Interviewer: The target is the molecular chaperone DnaJ from an unclassified Pseudoxanthomonas: MRRLALVAMLGLGISAAAFAQDIAESPDSDIGYASPEAALEALRNKPGVTLKEQNDWVVLNDRETLTLWSITTAQHPAHPTAVKRAVLEKDGGVYLDMQVKCGASKAVCDEVVRQFQQLNDGIRKSMGQ

The starting antibody Fv, numbered sequentially along each chain, is: VH: QVQLVQSGAEVKETGESLNISCKVSGNSLGARRVSWVRQMPGNGLEWMGRINIYDSSTNYRPSFQGHVTISADKSTSTAYLQWRSLKASDTAMYYCARPTLVFIPELGTFFFVLIWGQGTMVTVSS VL: EIVMTQSPLTLPVTPGAPASISCRSSQSLQYNNGFTYLDWYLQKPGQSPQLLIYLDSNRASGVPDRFSGSGSGTDFTLKISRVEAEDVGVYYCMQSFERLDFGQGTRLEIK

Folding the sequences together gives this model.
């Protein structure tokens, strides 16, 4: 459940590691929508959200909530998948809360999580974060 | 909009103490770490160290450890750079800089970029 | 610490001519996520540094398309296809992975 992700306080680097491990072991985490398709429809119509398609992903930037969404197109091998990354400020640091809803096979979903974990790790290490 | 506003220019003599400041104004989610960067006359930019304004933890470039003190006041969102005894070689422009998070939708990621204060010129005569 | 080495340190250019600035890092700036953590800054006379290029080759908002960045692992180049008077200043490469390390700067001058 999202309580661990929301707490983001579970020890060493726990926000990212706990989120990543929880997400990797729970491909049906709470993105705040019933499905990737429901998320895309709602976000496409939300004022202030910008959208761009790239590499079989629809990328949505919700600046109001500091949230970046990555939602597969039908051409993507991991379709249907949504990845929600929200910025949290906690304990003097900037952390990413990542939630994933992936409807592909376990192997494909695990690879999506791994790729986004690497992206998130690069962000954390940028500027010594 | 987030801004870093630094204290004014200083003209000092060798052996004097000095404290210069960098106030972070405007509120946005972003890193609370402030770096100090030295620019000696005619020379490039040199990272001195950083402080987390929230908990006052510091990291110094080893060559600056013990030569300056970096501190902060959480209640005013202000970072400080302090000398106990200035030397002529401390003559330089001093910048504070802070990471801010930007969204890069075309790359499907976030990235930190620096925002900079206006600089504080410190002149130390012997 | 990653040592960043720029060349040339001074670059006189005729207005309208192209310019090229090199930066070499003492170790690879490419991370295992495919991004290269190399940024370019311009410090105009009397101003604070301003971002030109981030993550090797991406122009910052408002930066004219005559500026381009490219590179591989340890060798990076900033190009200006046609130098204008407003481009005068000092150009720095910077790596931002883990800490900040700057090149020595390249002073672009109009001759």
């Amino acid at each position: 459940m999202r309580r661990l992700a929301l707490v983001a306080m579970l020890g060493l680097g726990i926000s990212a590691a706990a989120f990543a491990q929880d997400i990797a072991e729970s491909p049906d985490s709470d993105i705040g929508y019933a499905s990737p398709e429901a998320a895309l429809e709602a976000l496409r119509n939300k004022p202030g959200v910008t959208l761009k398609e790239q590499n079989d992903w629809v990328v949505l930037n919700d600046r109001e909530t500091l949230t970046l969404w990555s939602i597969t197109t039908a051409q993507h091998p991991a379709h249907p998948t949504a990845v929600k990354r929200a910025v949290l400020e906690k304990d003097g640091g900037v952390y990413l809360d990542m939630q994933v809803k992936c409807g592909a096979s376990k192997a494909v979903c695990d690879e999506v999580v791994r790729q986004f974990q690497q992206l998130n790790d690069g962000i954390r290490k940028s500027m010594g974060q | 909009q987030v801004q870093l506003v630094q204290s004014g220019a200083e003209v000092k003599e060798t052996g004097e103490s000095l404290n210069i400041s960098c106030k972070v104004s405007g509120n946005s989610l972003g890193a609370r770490r402030v770096s100090w960067v030295r620019q000696m006359p005619g020379n490039g930019l040199e990272w001195m160290g950083r402080i987390n304004i929230y908990d006052s933890s510091t990291n110094y470039r080893p060559s600056f450890q013990g030569h300056v003190t970096i501190s902060a006041d959480k209640s005013t969102s202000t970072a400080y750079l302090q000398w106990r005894s200035l030397k002529a070689s401390d003559t330089a422009m001093y910048y504070c800089a802070r990471p801010t998070l930007v969204f890069i939708p075309e790359l499907g990621t976030f990235f930190f970029v620096l925002i900079w204060g206006q600089g504080t010129m410190v002149t130390v005569s012997s | 610490e990653i040592v960043m080495t720029q060349s040339p340190l001074t670059l006189p250019v005729t207005p309208g001519a192209p310019a090229s600035i090199s930066c070499r890092s003492s170790q690879s700036l490419q991370y295992n996520n495919g991004f290269t953590y190399l940024d370019w800054y311009l410090q105009k006379p009397g101003q604070s540094p301003q971002l030109l290029i981030y993550l090797d080759s991406n122009r910052a908002s408002g930066v004219p398309d005559r500026f381009s960045g490219s590179g591989s692992g340890t060798d990076f180049t900033l190009k200006i296809s046609r130098v204008e008077a407003e481009d005068v200043g000092v150009y720095y490469c910077m790596q931002s992975f883990e800490r900040l390390d700057f090149g020595q700067g390249t002073r672009l001058e109009i001759k």

Designer: All the structures and binding outcomes here are computed predictions, not measurements.

Interviewer: Is the first edit, VL L100N, an upgrade?

Designer: No, more of a predicted sidegrade, so the starting design remains the current lead. This CDR-L3 leucine only grazes target M127, and asparagine makes no lasting contact, so there is probably little to lose.

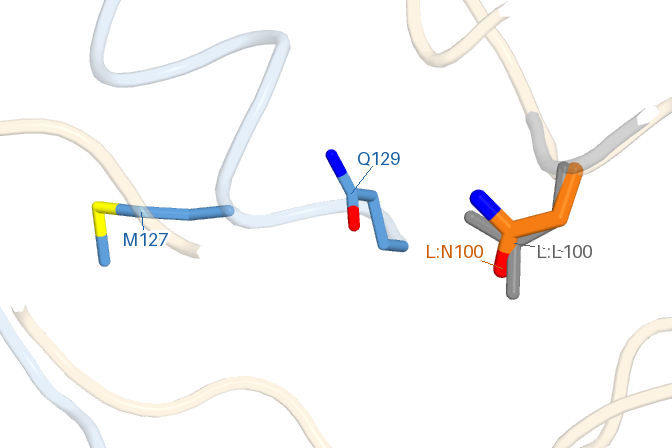
VL L100N near target M127 and Q129, with the old side chain gray, the new one orange and target residues blue. The close-ups each come from a single predicted structure, whose polar contacts are dashed; only those that persist from model to model count as bonds in the text.

Interviewer: True or false: combining VH R33Y, G108Y and L114D changes predicted binding very little.

Designer: False; predicted binding deteriorates sharply. In the current lead, VH R33 hydrogen-bonds to the backbone of target G128, VH G108 uses its backbone to bond with target R85, and VH L114 rests on target M127. The variant has no reliable pose, so I can't assign blame.

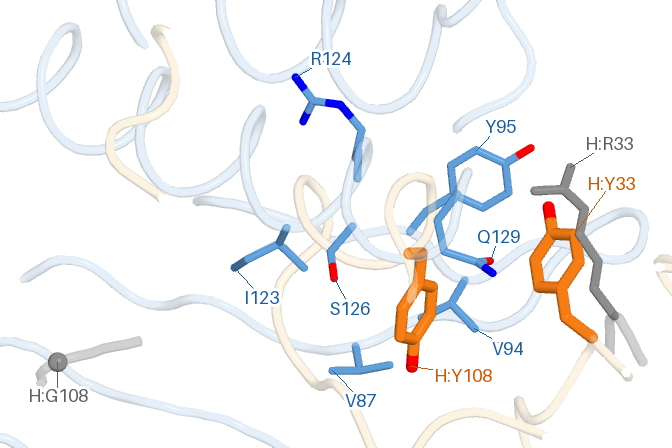
VH G108Y and R33Y laid onto the earlier pose, with target V87, V94, I123, S126 and Q129.

Interviewer: Is weaker binding expected from VL N33K, Y37R and S96F together?

Designer: Yes, much weaker binding is expected. VL N33 merely skims the target helix around L119, but VL Y37 bonds to target G122's backbone and lies against S126, while VL S96 pairs backbones with target M127. Long cationic side chains and added bulk may suit this helix poorly, though the new pose is too uncertain to tell.

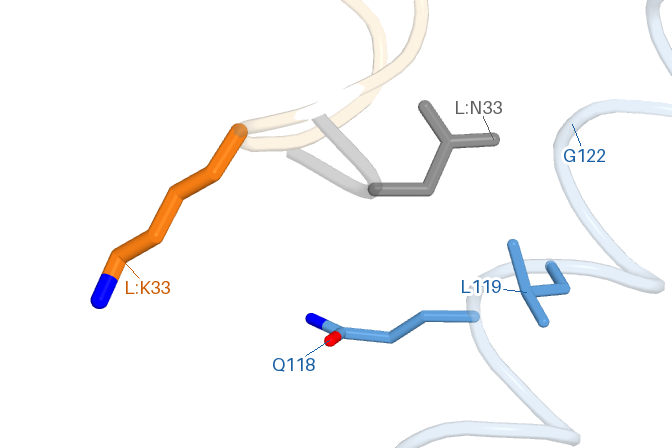
VL N33K laid onto the earlier pose, beside target Q118, L119 and G122.

Interviewer: Is VH V113T an improvement?

Designer: No, it is predicted to be about level and isn't kept. Valine and the similarly shaped threonine both just brush target M127. VH E106 loses a backbone hydrogen bond to target Q54, apparently at little cost.

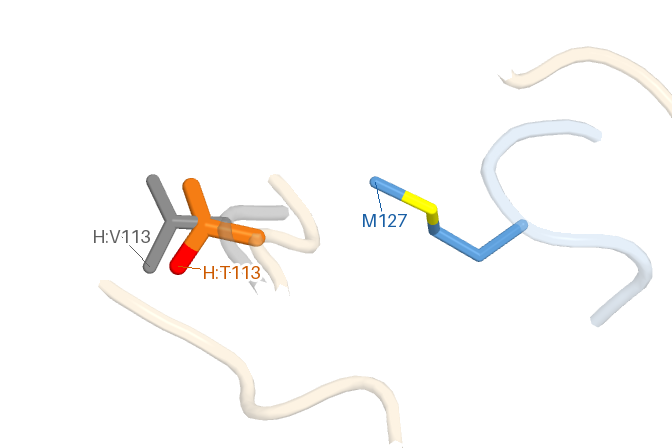
VH V113T beside target M127.

Interviewer: True or false: VH L101F with VL Y31R and F97A makes little difference.

Designer: False; modelled binding deteriorates. The original VH L101 sits on target V87, VL Y31 hydrogen-bonds to target D121 and K125, and VL F97 leans on that same lysine. Three contacting side chains change at once, and no trustworthy pose emerges to separate their effects.

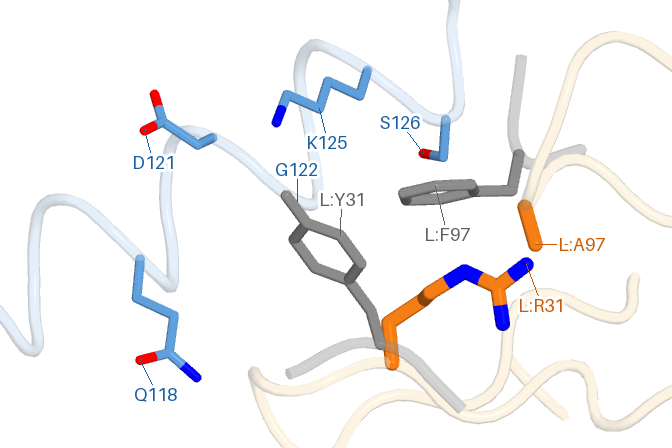
VL Y31R and F97A, with target Q118, D121, G122, K125 and S126.

Interviewer: Is weaker binding predicted with VH L29F?

Designer: No, comparable binding is predicted, and the current lead stays. This CDR-H1 leucine touches target L66 and V87, while phenylalanine keeps only L66. Either hydrophobic side chain seems adequate here.

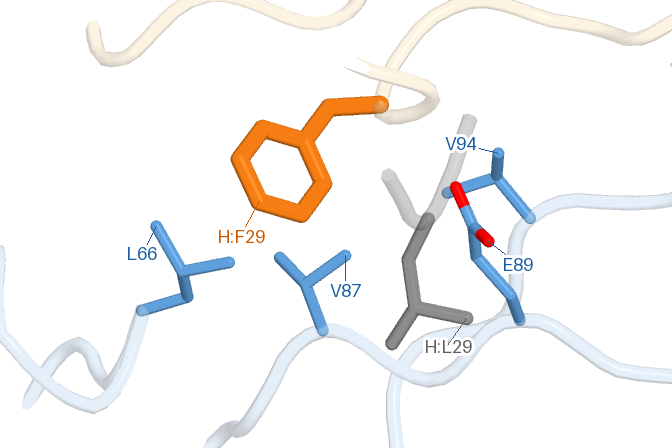
VH L29F near target L66, V87, E89 and V94.

Interviewer: Is VL F97L an upgrade?

Designer: Yes, a predicted upgrade, and it becomes the current lead. Leucine still packs against target K125 and adds a backbone hydrogen bond to it. The pose shifts: VH F110 gains target L66 and T67, VH F111 reaches target G122, and VL Y31 lets go of target D121 and G122. The smaller side chain may let the binder settle differently along the helix.

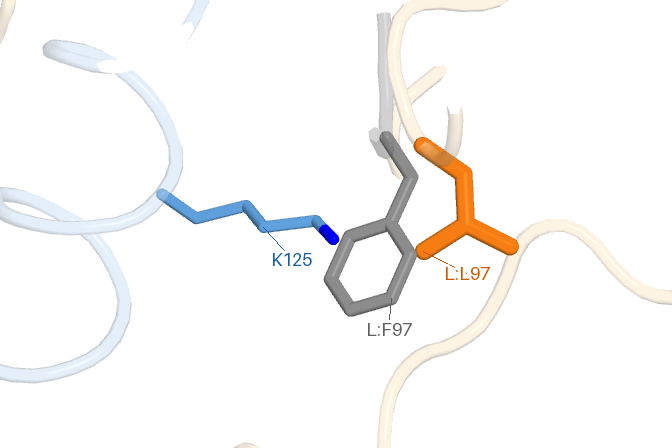
VL F97L at target K125, with the old binder laid onto the new pose.

Interviewer: True or false: VH R50H with VL N32I and S96Y leaves modelled binding much the same.

Designer: False; predicted binding declines. The shorter histidine loses VH R50's hydrogen bond to target G128's backbone. VL position 32 goes from packing on target L12 to grazing Q118, and VL position 96 trades target Q129 for S126 and M127. VH F112 also loses its backbone bond to target S126. The lost bonds may outweigh the new packing, but no edit is isolated.

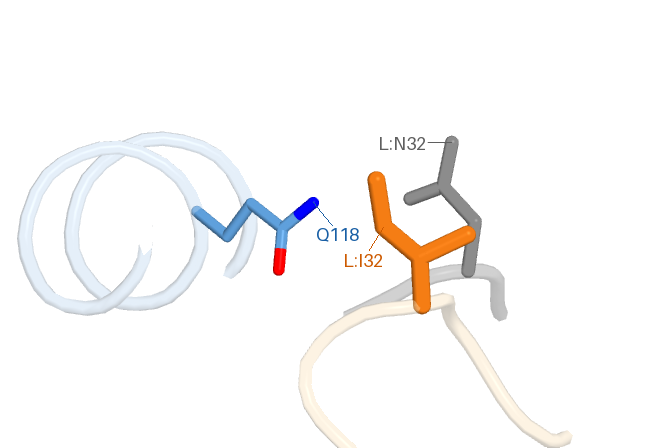
VL N32I near target Q118, with the old binder laid onto the new pose.

Interviewer: Are VH P99A, L101G and F112M together expected to weaken binding?

Designer: Yes, greatly, in the prediction. These CDR-H3 residues all touch the target: VH P99 at Q129, VH L101 at V87, and VH F112 across I123, S126 and M127. Removing so much nonpolar surface could undermine the loop's grip, although the variant's placement is unresolved.

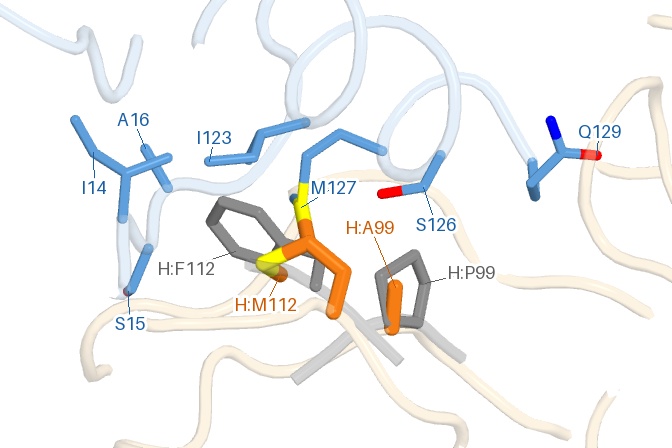
VH F112M and P99A, with target residues including I123, S126, M127 and Q129.

Interviewer: Is VH L101G alone an upgrade?

Designer: No, a large predicted downgrade. Glycine has no side chain to cover target V87, and VH F110 slips off target T67. Lost hydrophobic contact and a floppier loop are both plausible causes. This edit could account for much of the previous round's drop.

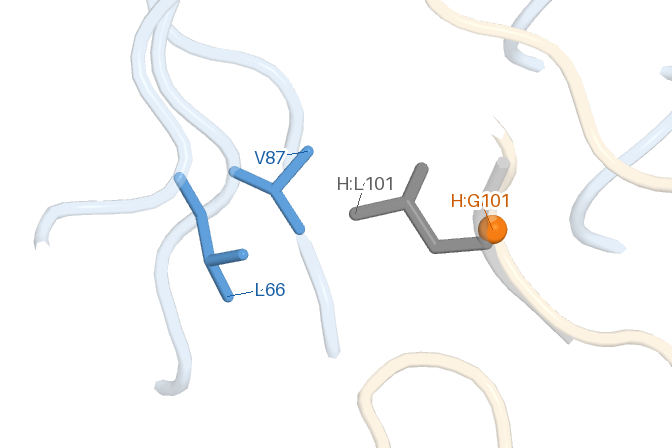
VH L101G beside target L66 and V87.

Interviewer: True or false: VH F110A hardly changes computed binding.

Designer: False; predicted binding improves greatly, and it joins VL F97L in the current lead. Phenylalanine spans target L66, T67, L68 and V87, whereas alanine touches only L68. But VH L101 now reaches target L66, VH F103 reaches target R63, and VH E106 swaps its bond with target Q54 for a salt bridge to K52. VH L29 leaves target V87. I infer that the ring was keeping the rest of CDR-H3 from seating on the target's strands.

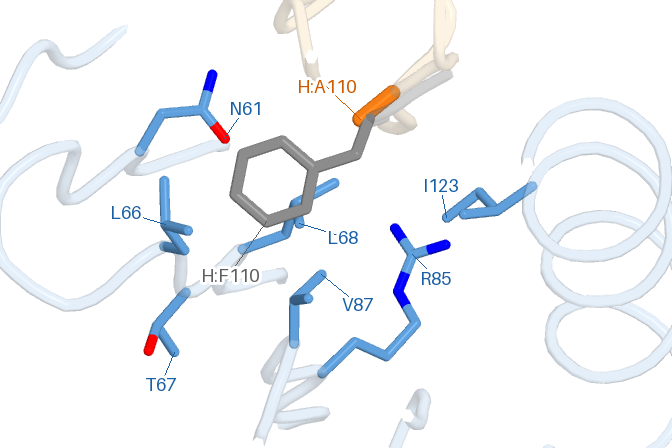
VH F110A among target N61, L66, T67, L68, R85, V87 and I123.

Interviewer: Is weaker binding predicted for VH F112P?

Designer: Yes, far weaker binding is predicted. The phenylalanine contacts target V87, I123, S126 and M127, with backbone hydrogen bonds to S126 and Q129. Proline lacks both the aromatic ring and a backbone NH, and it constrains the loop. Any of that could matter, but there is no dependable pose to inspect.

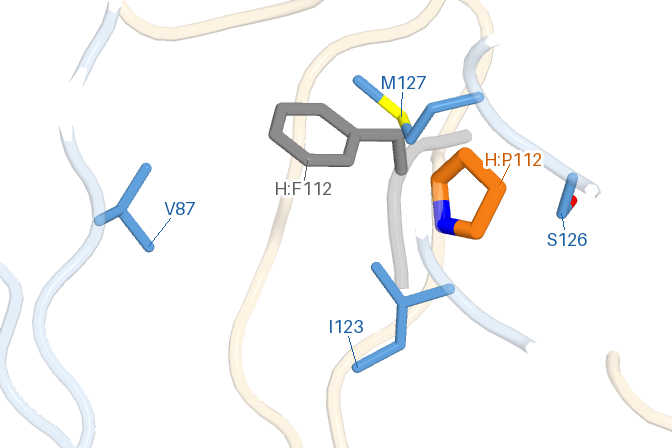
VH F112P with target V87, I123, S126 and M127.

Interviewer: Is VH F112Y an upgrade, then?

Designer: No, a steep predicted downgrade. Tyrosine keeps target I123, S126 and M127 but loses V87 and the bond to Q129. VH L101 also leaves target L66, and VL E98 loses its salt bridge to target K125. The added hydroxyl may be hard to fit into this largely nonpolar site.

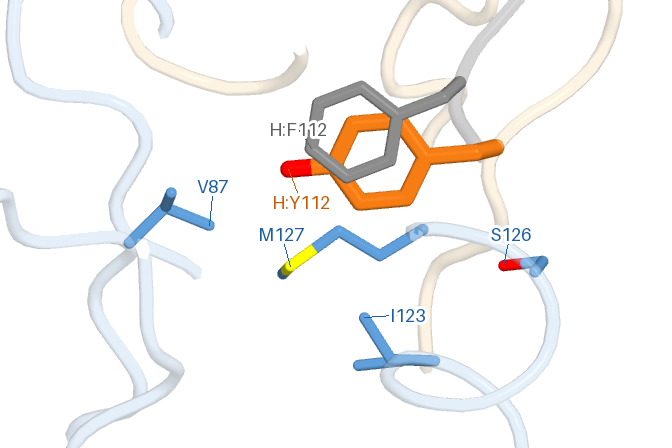
VH F112Y with target V87, I123, S126 and M127.

Interviewer: True or false: VH P99K with VL N33D and R99G has little effect.

Designer: False; computed binding improves, and all three enter the current lead. VH position 99 trades packing on target Q129 for a hydrogen bond to S126's backbone, a natural partner for lysine. VL position 33 gives up its backbone bond to target Q118 and only skims the helix, including K125. VL position 99 has no stable contact either way. VH E106 gains packing on target K52, while VH R33 and VL S96 lose some near the target's C-terminus. The lysine's bond may help, but the credit belongs to the set.

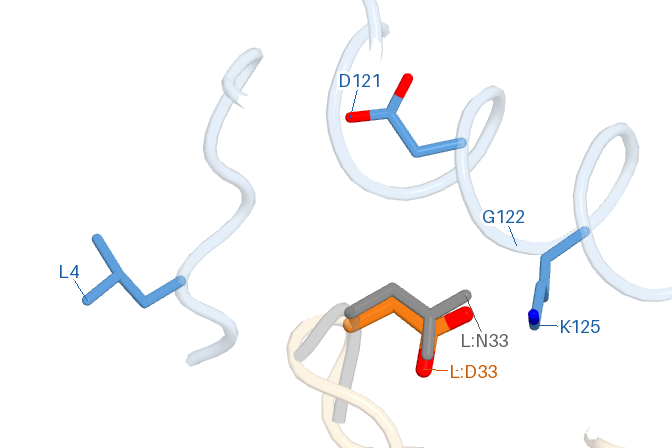
VL N33D near target D121, G122 and K125, with the old binder laid onto the new pose.

Interviewer: Is weaker binding expected from VH R98S and F112Y with VL Y37R?

Designer: Yes, weaker binding is expected. VH position 98 stays off the target, and tyrosine at VH 112 keeps the phenylalanine's helix contacts. VL position 37 exchanges packing on target K125 and S126 for a bond to G122's backbone. The pose moves, taking VH L101 off target V87 and VH F103 off target D62. VH F112Y is a suspect given its earlier result, though it isn't isolated here.

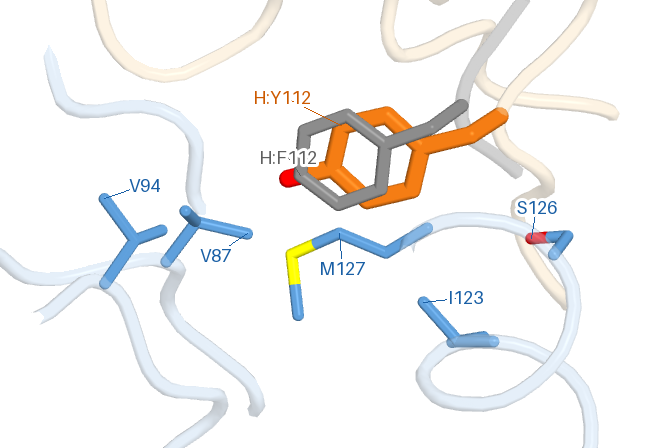
VH F112Y with target V87, V94, I123, S126 and M127.

Interviewer: Is VH F103T an improvement?

Designer: No, it is a major predicted downgrade. Phenylalanine spreads over target N61, D62, R63, L66 and L68, while threonine reaches only N61 and L68. VH L101 loses target V87, which VH F112 picks up, and VH E106 loses packing on target K52. The broad ring seems to steady this part of the loop.

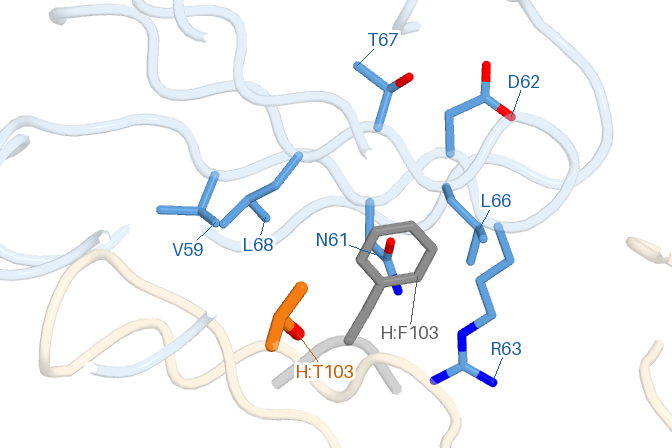
VH F103T with target V59, N61, D62, R63, L66, T67 and L68.

Interviewer: True or false: VH R33Y, F103Y and A110P together barely alter modelled binding.

Designer: False; predicted binding falls steeply. Tyrosine at VH 33 packs on target G128 and Q129 but loses arginine's hydrogen bond to the Q129 backbone. In a shifted pose, tyrosine at VH 103 leaves its patch for target K52 and V59. Proline at VH 110 keeps target L68 and adds I123, while VH K99 loses its bond to target S126. The displaced ring may matter, but the causes are entangled.

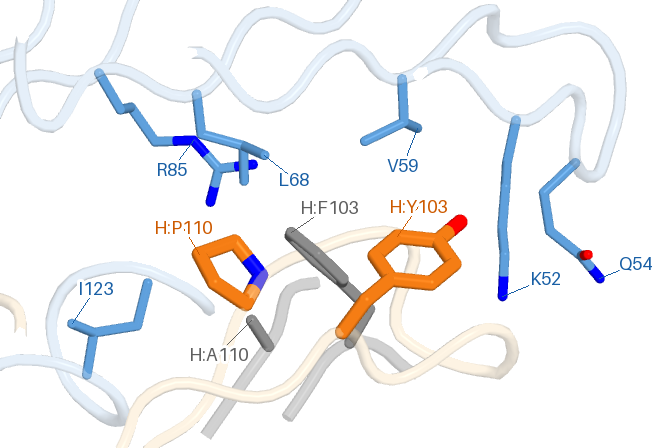
VH F103Y and A110P near target K52, V59, L68 and I123, with the old binder laid onto the new pose.

Interviewer: Which design is best overall?

Designer: The one carrying VH P99K and F110A with VL N33D, F97L and R99G. It is predicted to bind far better than the start, with a confidently modelled interface: VH: QVQLVQSGAEVKETGESLNISCKVSGNSLGARRVSWVRQMPGNGLEWMGRINIYDSSTNYRPSFQGHVTISADKSTSTAYLQWRSLKASDTAMYYCARKTLVFIPELGTAFFVLIWGQGTMVTVSS VL: EIVMTQSPLTLPVTPGAPASISCRSSQSLQYNDGFTYLDWYLQKPGQSPQLLIYLDSNRASGVPDRFSGSGSGTDFTLKISRVEAEDVGVYYCMQSLEGLDFGQGTRLEIK

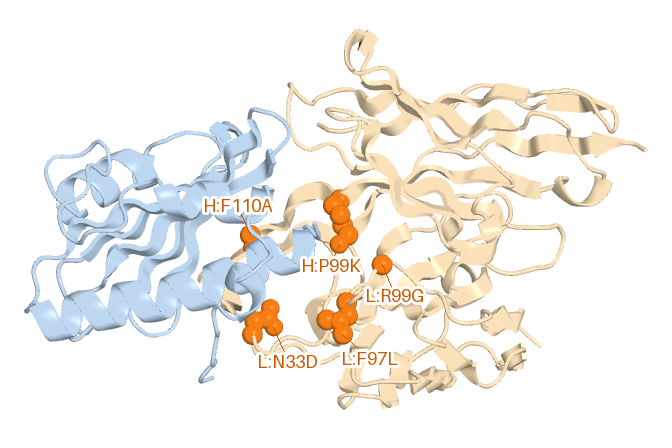
The final complex, with the target pale blue, the binder pale orange and side chains that differ from the start as orange spheres.

Interviewer: What does this target want from a binder?

Designer: The predictions favor a CDR-H3 that bridges the target's strands and C-terminal helix. That means leucine at VH 101 on target L66 and V87, phenylalanine at VH 103 over target N61 to R63, L66 and L68, and phenylalanine at VH 112 on target I123, S126 and M127. VH 110 does better with a small alanine, apparently making room for its neighbors.

Around that core, the favored design has VH E106 paired with target K52, VH R33 and K99 bonding to the target's C-terminal backbone, and VL L97 and Y37 against target K125. Only the benefit of VL L97 is isolated among these.

The predictions argue against glycine at VH 101, threonine at VH 103, and proline or even tyrosine at VH 112. They also warn against judging a residue by its own contacts alone, since the alanine at VH 110 touches less of the target yet gives a better modelled design.